# Shaping an antibody against an anti-sigma factor antagonist

Our target was an anti-sigma factor antagonist from Planctomycetota, possibly one domain of it: MTDAASVTVEQVGDASLVRLSAKRFDAESFDVLTRKLYHMIDREGCRKVVLNLQDVHYLFSESVGLLVGLEKRIKRSGCQLRLCGLRPTVRQTLEISQLHDLFEIHEDEAAALKGF

Our starting binder was an antibody Fv: VH: DVQLQESGPSLVKPSQTLSLTCSVTGDSITIQIYSWIRKFPGNRLEYMGYVNQEGETYYNPSLKSRISITRDTSKNQYYLDLNSVTTEDTATYYCANILSPYWGQGTLVTVSA VL: DIVLTQSPATLSVTPGNSVSLSCRASQSIHFLVHWYQQKSHESPRLLIKFDFRLHSGIPSRFSGSGSGTDFTLSINSVETEDFGMYFCQQMRLSRYTFGGGTKLEIK

Folding the sequences together gives this model.
């Protein structure tokens, strides 16, 4: 019952700070996240997004693909995406797969908001 | 420098269990997803299954009743067991991390009486 | 189950010419395709990941394009070292299925 993905959004200046409460970044959590994000983009013209993944413990192969898809969709909408709070295993997965340079990655929310 | 190396028998009799080991150096097997893939004569590739960072497994449904993938994190090794083999299981078997990717050299296993 | 159909099965080309190899998915995989090259007696070699990202060390004459169900691997000015098998692999569903392959051979 408590394993359901949830998303919270906080506005900080021009940026939307998005926190995903999910241990896994799977198709279910992706659907929860994108429903919220795409609504914000379509209705409110969100231009800057910080996605905090600190609750995500690991990425599966499909999770990596979903995250790449999110980056491409946000970029197509004229938005910018910054990631933060990546656990070592998550960060290492992106680095070993040589996909880390697709994303703008920061240590935490404060760093990700700086200059944004 | 991550390296993967398959080891095990090159000849297995029908109805027996094919058992292979993948030894991984240069990285811990607990931080990524490690897979078994095989290439049949005639160049067809088949994804067999994986073990994830938490030790959970996924198996190709065509193999589900016969396949087992396990690991030993203290040895940094993971394993393939394929039960009840037939001559149709003759293939080159690869261990791999497909996202990085890293592939082993591959090992040819022949199933023959 | 996502089925990947590669065509043609064999493609003969004179070195220096450009070619395109097709991979069609039975259902949308968005852009979630990898492309591999495999030469005789070697392990598969990743060329393109997620349809667009050239893997480290792969010559720029290789490129990927497409989305949805239709994907293309392009090789500009084929070199003799490019002959071999080419496979696509879908990365959307956990089965990570492979296409049947295209053999690129000298004409």

The site combined helical residues, including D31, S61, E62, V64, G65, V68 and L99, with loop residues such as R24, Y58 and F60. Residues marked heavy or light are the antibody's, numbered sequentially along each chain; all others are the target's.

Every structure and binding effect here was computed, not measured. We began without a reliable bound model and compared each variant with the working design, the best up to that point.

## 1. Heavy 32 and 100

With heavy Q to Y at position 32 and S to I at position 100, predicted affinity slipped. Neither version settled convincingly on the target, so contacts offered no explanation.

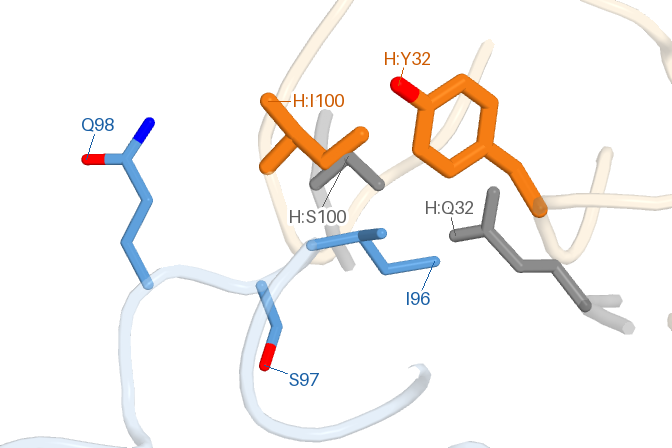
Heavy Q to Y at position 32 and S to I at position 100 near I96, S97 and Q98, with old side chains gray, new ones orange and target residues blue. In every panel, a dashed line is a polar contact in that particular model; the description keeps to bonds found in a majority of the models.

## 2. Light 50

Light F to L at position 50 was a probable impairment. This removed an aromatic ring from CDR-L2, but the placement remained too uncertain to interpret.

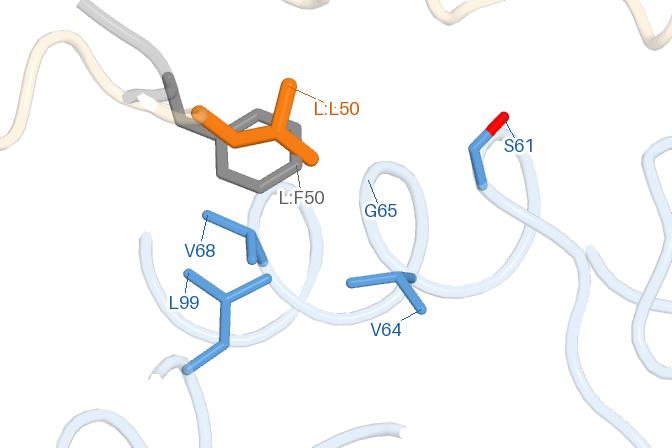
Light F to L at position 50 near V64, V68 and L99.

## 3. Light 50

Light F to Q at position 50 also computed as negative for binding. The polar amide again left us without a trustworthy complex.

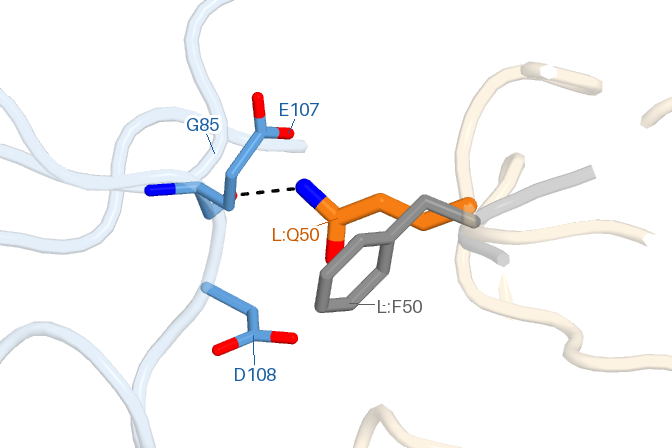
Light F to Q at position 50 near G85, E107 and D108, with the old binder overlaid on the new pose.

## 4. Heavy 33

Bearing heavy I to E at position 33, the antibody was predicted to bind far more strongly. A credible complex emerged, with this CDR-H1 glutamate hydrogen bonding to S61. A carboxylate can accept a serine's hydrogen bond, as isoleucine cannot, and plausibly anchored the antibody. This became the working design.

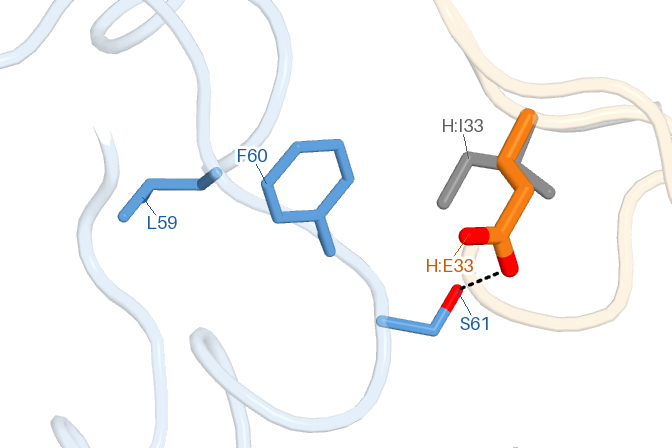
Heavy I to E at position 33 near L59, F60 and S61.

## 5. Heavy 31 and light 31

With heavy I to N at position 31 and light F to N at position 31, predicted affinity climbed. Heavy 31 rested against Q92 either way. Light 31 traded packing on V68, G69 and K72 for a hydrogen bond to the backbone of G65, which glycine leaves accessible. Light L32, L93 and S94 also gained contacts with E62. We kept both changes, without knowing their separate contributions.

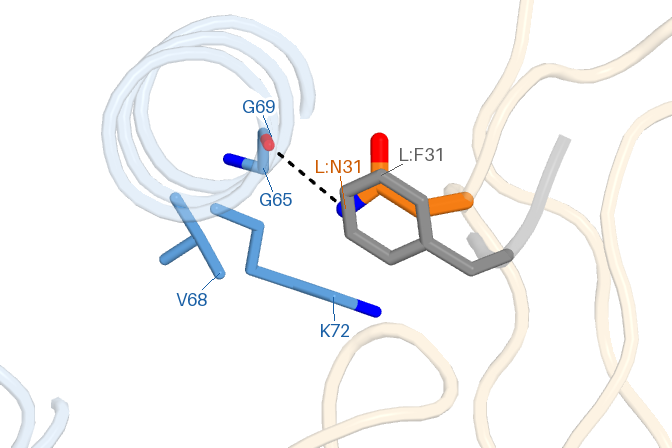
Light F to N at position 31 near G65, V68, G69 and K72.

## 6. Heavy 53 and 102

Heavy Q to Y at position 53 with Y to R at position 102 was a probable impairment, and a large one. Heavy 53 kept its backbone bond to L59, but both it and heavy N52 lost F60. Heavy Y102 had leaned on I96, whereas arginine found no stable partner. Lost hydrophobic packing at either spot could have been responsible.

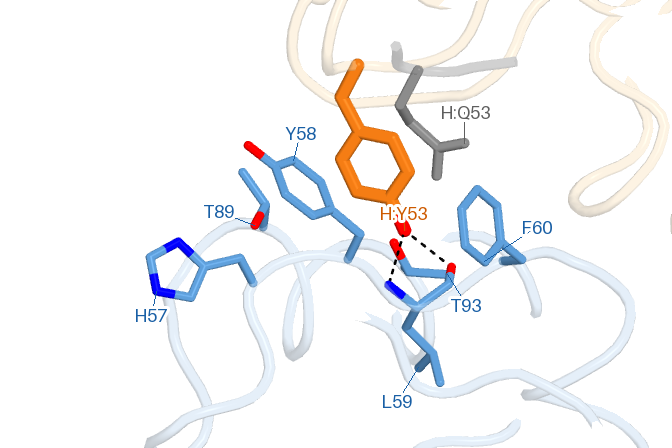
Heavy Q to Y at position 53 near Y58, L59 and F60.

## 7. Light 31

Against the working design, light N to S at position 31 computed as strongly negative for binding. Serine lost the G65 bond and only grazed G69 and K72, perhaps being too short. A new salt bridge from light D51 to K72 did not compensate. This lone change gave our clearest argument for the asparagine.

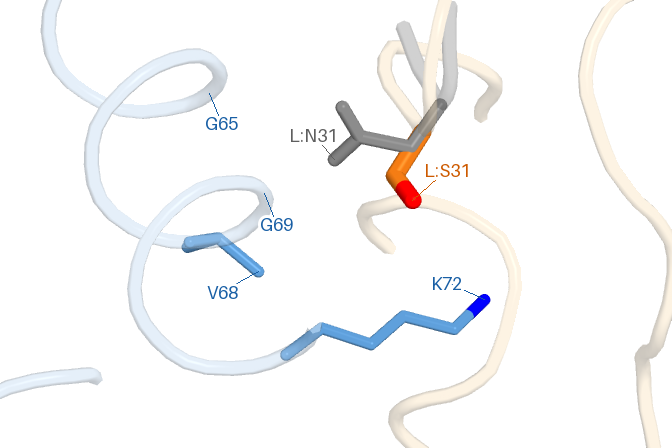
Light N to S at position 31 near G65, G69 and K72.

## 8. Light 31 and 92

Bearing light N to H at position 31 and R to K at position 92, the antibody was expected to bind less strongly. Histidine lay against K72 instead of bonding to G65. Lysine kept the charge but lost the salt bridge to E62, suggesting that arginine's reach and forked tip mattered.

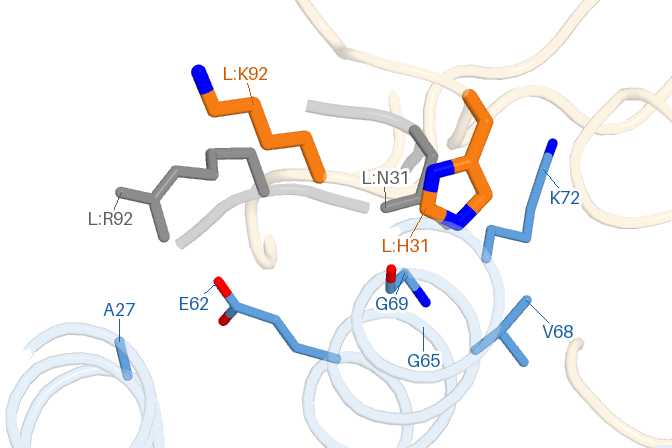
Light N to H at position 31 and R to K at position 92 near E62, G65 and K72.

## 9. Light 50 and 92

With light F to I at position 50 and R to S at position 92, predicted affinity fell sharply. The ring had covered V64, G65 and L99; isoleucine met V68 and L99. Serine could not maintain the E62 salt bridge, and light N31 lost G65. New polar contacts with Q98 and K72 did not make up the difference.

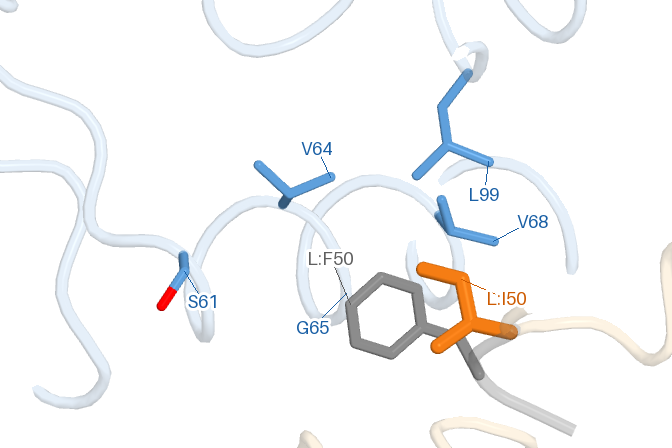
Light F to I at position 50 near V64, G65, V68 and L99.

## 10. Light 50 and 93

Light F to Y at position 50 with L to I at position 93 was a probable impairment. Tyrosine preserved the ring's contacts and added V68, but light 93 lost its backbone bond to E62, and light N31 its bond to G65. The added hydroxyl or isoleucine's branching near the backbone may have shifted the loops.

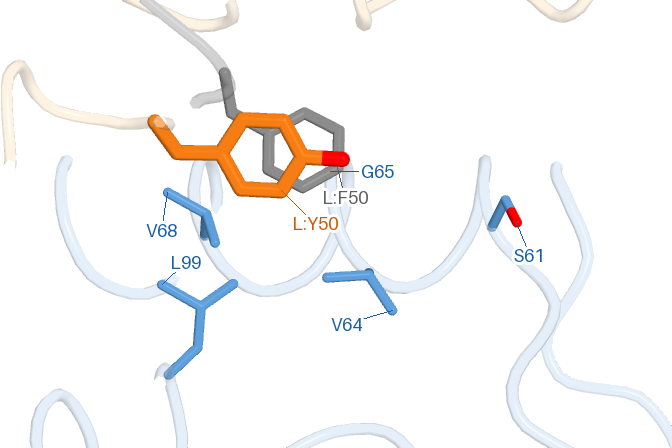
Light F to Y at position 50 near V64, G65, V68 and L99.

## 11. Heavy 98 and light 30, 53 and 94

Heavy I to N at position 98, with light H to R at position 30, R to W at position 53 and S to N at position 94, computed as positive for binding. Light 30, previously unengaged, now formed a salt bridge with D31 and lay against F30 and L66, suiting arginine's charged tip and long stem. Light 53 kept L99 and L102 but gave up a salt bridge to D101. Heavy 98 loosened from S61 and light 94 from E62, while heavy E33 gained contacts with S61 and F60. All four changes went forward, none individually credited.

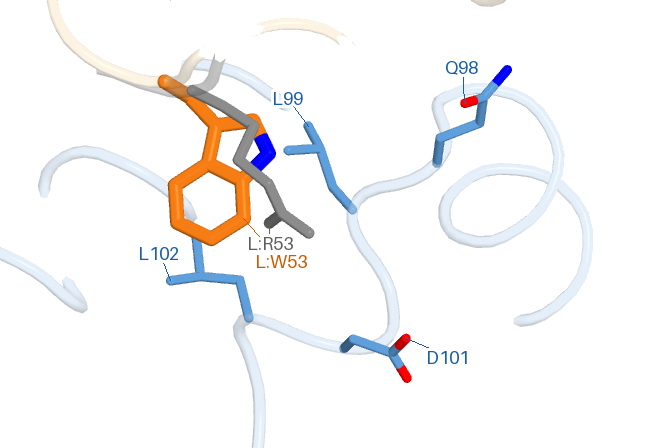
Light R to W at position 53 near L99, D101 and L102.

## 12. Light 31 and 32

Bearing light N to L at position 31 and L to Y at position 32, the antibody was predicted to bind less strongly. Leucine at light 31 could not replace the amide's bond to G65. Tyrosine gained V68 and a bond to the G69 backbone but left E62, apparently a poor trade overall.

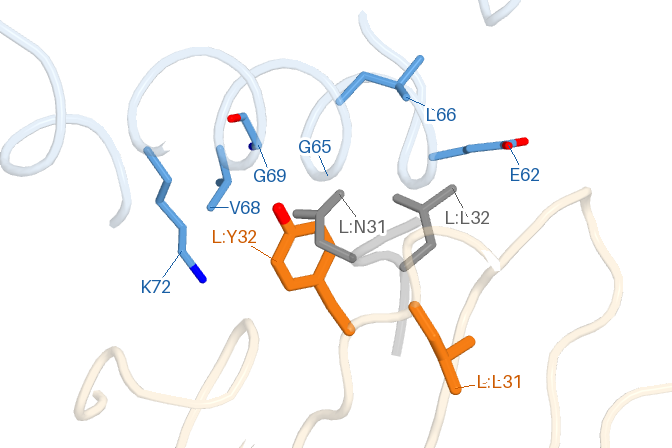
Light N to L at position 31 and L to Y at position 32 near E62, G65 and G69.

## 13. Heavy 56 and 98, light 50 and 52

With heavy E to Q at position 56 and N to V at position 98, plus light F to Y at position 50 and F to L at position 52, predicted affinity slipped. Neutralizing heavy 56 removed its salt bridge to R24, while heavy 98 still only brushed S61. Light Y50 gained a bond to the S61 backbone, but both light 50 and 52 lost V68. The missing charge pair and reduced packing were both plausible causes.

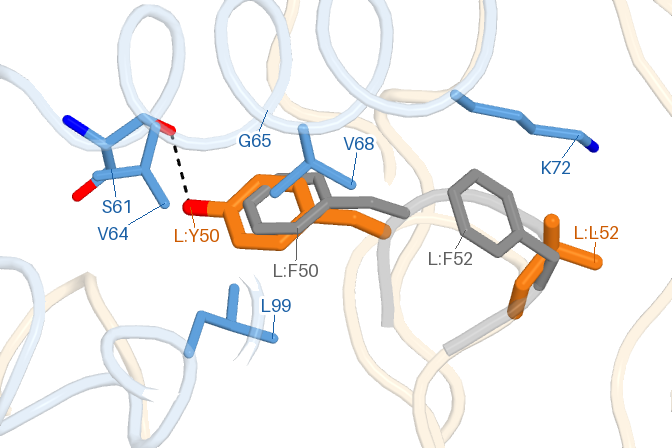
Light F to Y at position 50 and F to L at position 52 near S61, V68 and K72.

## 14. Heavy 98 and light 30, 31 and 91

Heavy N to L at position 98, with light R to D at position 30, N to H at position 31 and M to Y at position 91, was probably a major impairment. Aspartate put a negative charge where arginine had paired with D31, and that contact vanished, as did the G65 bond. Heavy L98 found no partner. Light Y91 gained packing on S61 and E62, possibly crowding heavy E33, which lost its backbone bond to S61.

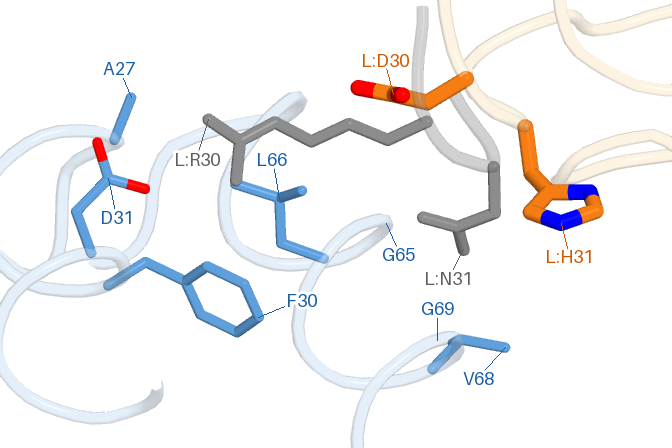
Light R to D at position 30 and N to H at position 31 near D31, G65 and L66.

## 15. Heavy 54 and light 53

Heavy E to I at position 54 with light W to V at position 53 computed as positive for binding. Heavy 54 stayed against Y58 but surrendered its salt bridge to R24, and valine only skimmed V68 and L99, where tryptophan had covered L99 and L102. These losses did not explain the gain, though a nonpolar side chain may suit Y58. We carried both changes forward.

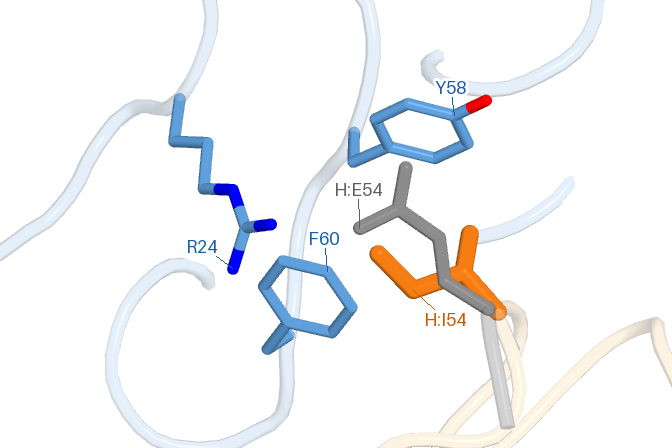
Heavy E to I at position 54 near R24, Y58 and F60.

## 16. Heavy 54 and light 94

Bearing heavy I to L at position 54 and light N to F at position 94, the antibody bound with essentially unchanged predicted strength. Leucine met Y58 as isoleucine had, and light 94 remained marginal to E62, consistent with tolerance at both positions. The working design stayed.

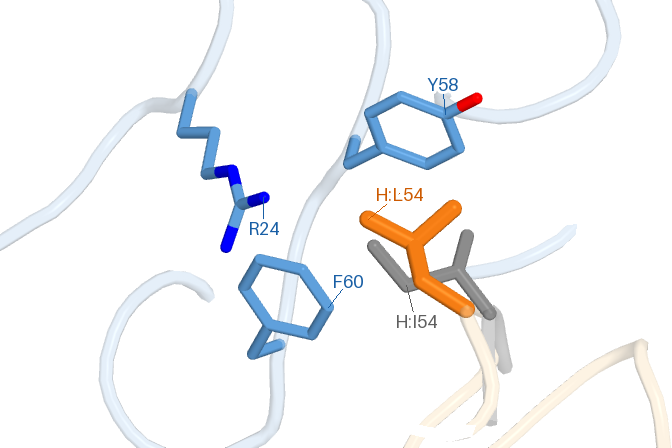
Heavy I to L at position 54 near R24, Y58 and F60.

## What this target wanted

Variant 15 was best overall, with a confidently modelled interface and far better predicted binding than the start: VH: DVQLQESGPSLVKPSQTLSLTCSVTGDSITNQEYSWIRKFPGNRLEYMGYVNQIGETYYNPSLKSRISITRDTSKNQYYLDLNSVTTEDTATYYCANNLSPYWGQGTLVTVSA VL: DIVLTQSPATLSVTPGNSVSLSCRASQSIRNLVHWYQQKSHESPRLLIKFDFVLHSGIPSRFSGSGSGTDFTLSINSVETEDFGMYFCQQMRLNRYTFGGGTKLEIK

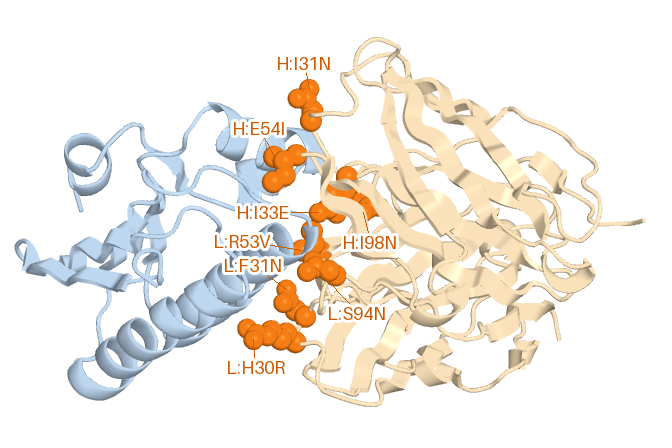
The final complex, with the target pale blue, the antibody pale orange and side chains that differ from the start as orange spheres.

The predictions favored precise polar anchors, above all glutamate at heavy 33 for S61 and asparagine at light 31 for the G65 backbone. With less certainty, since those changes came in groups, they favored arginine at light 30 facing D31, glutamate at heavy 56 facing R24, and retaining arginine at light 92, which had earlier paired with E62.

Nonpolar packing filled in around these anchors. The best design placed phenylalanines at light 50 and 52 over the V64, V68 and L99 patch, leucine at heavy 99 against V64, and isoleucine at heavy 54 against Y58, where leucine also appeared acceptable. Heavy N52 and Q53 held the loop at L59 and F60.

The predictions argued against replacing light N31 or F50, putting an acid near D31, and sacrificing the G65 bond for new contacts elsewhere.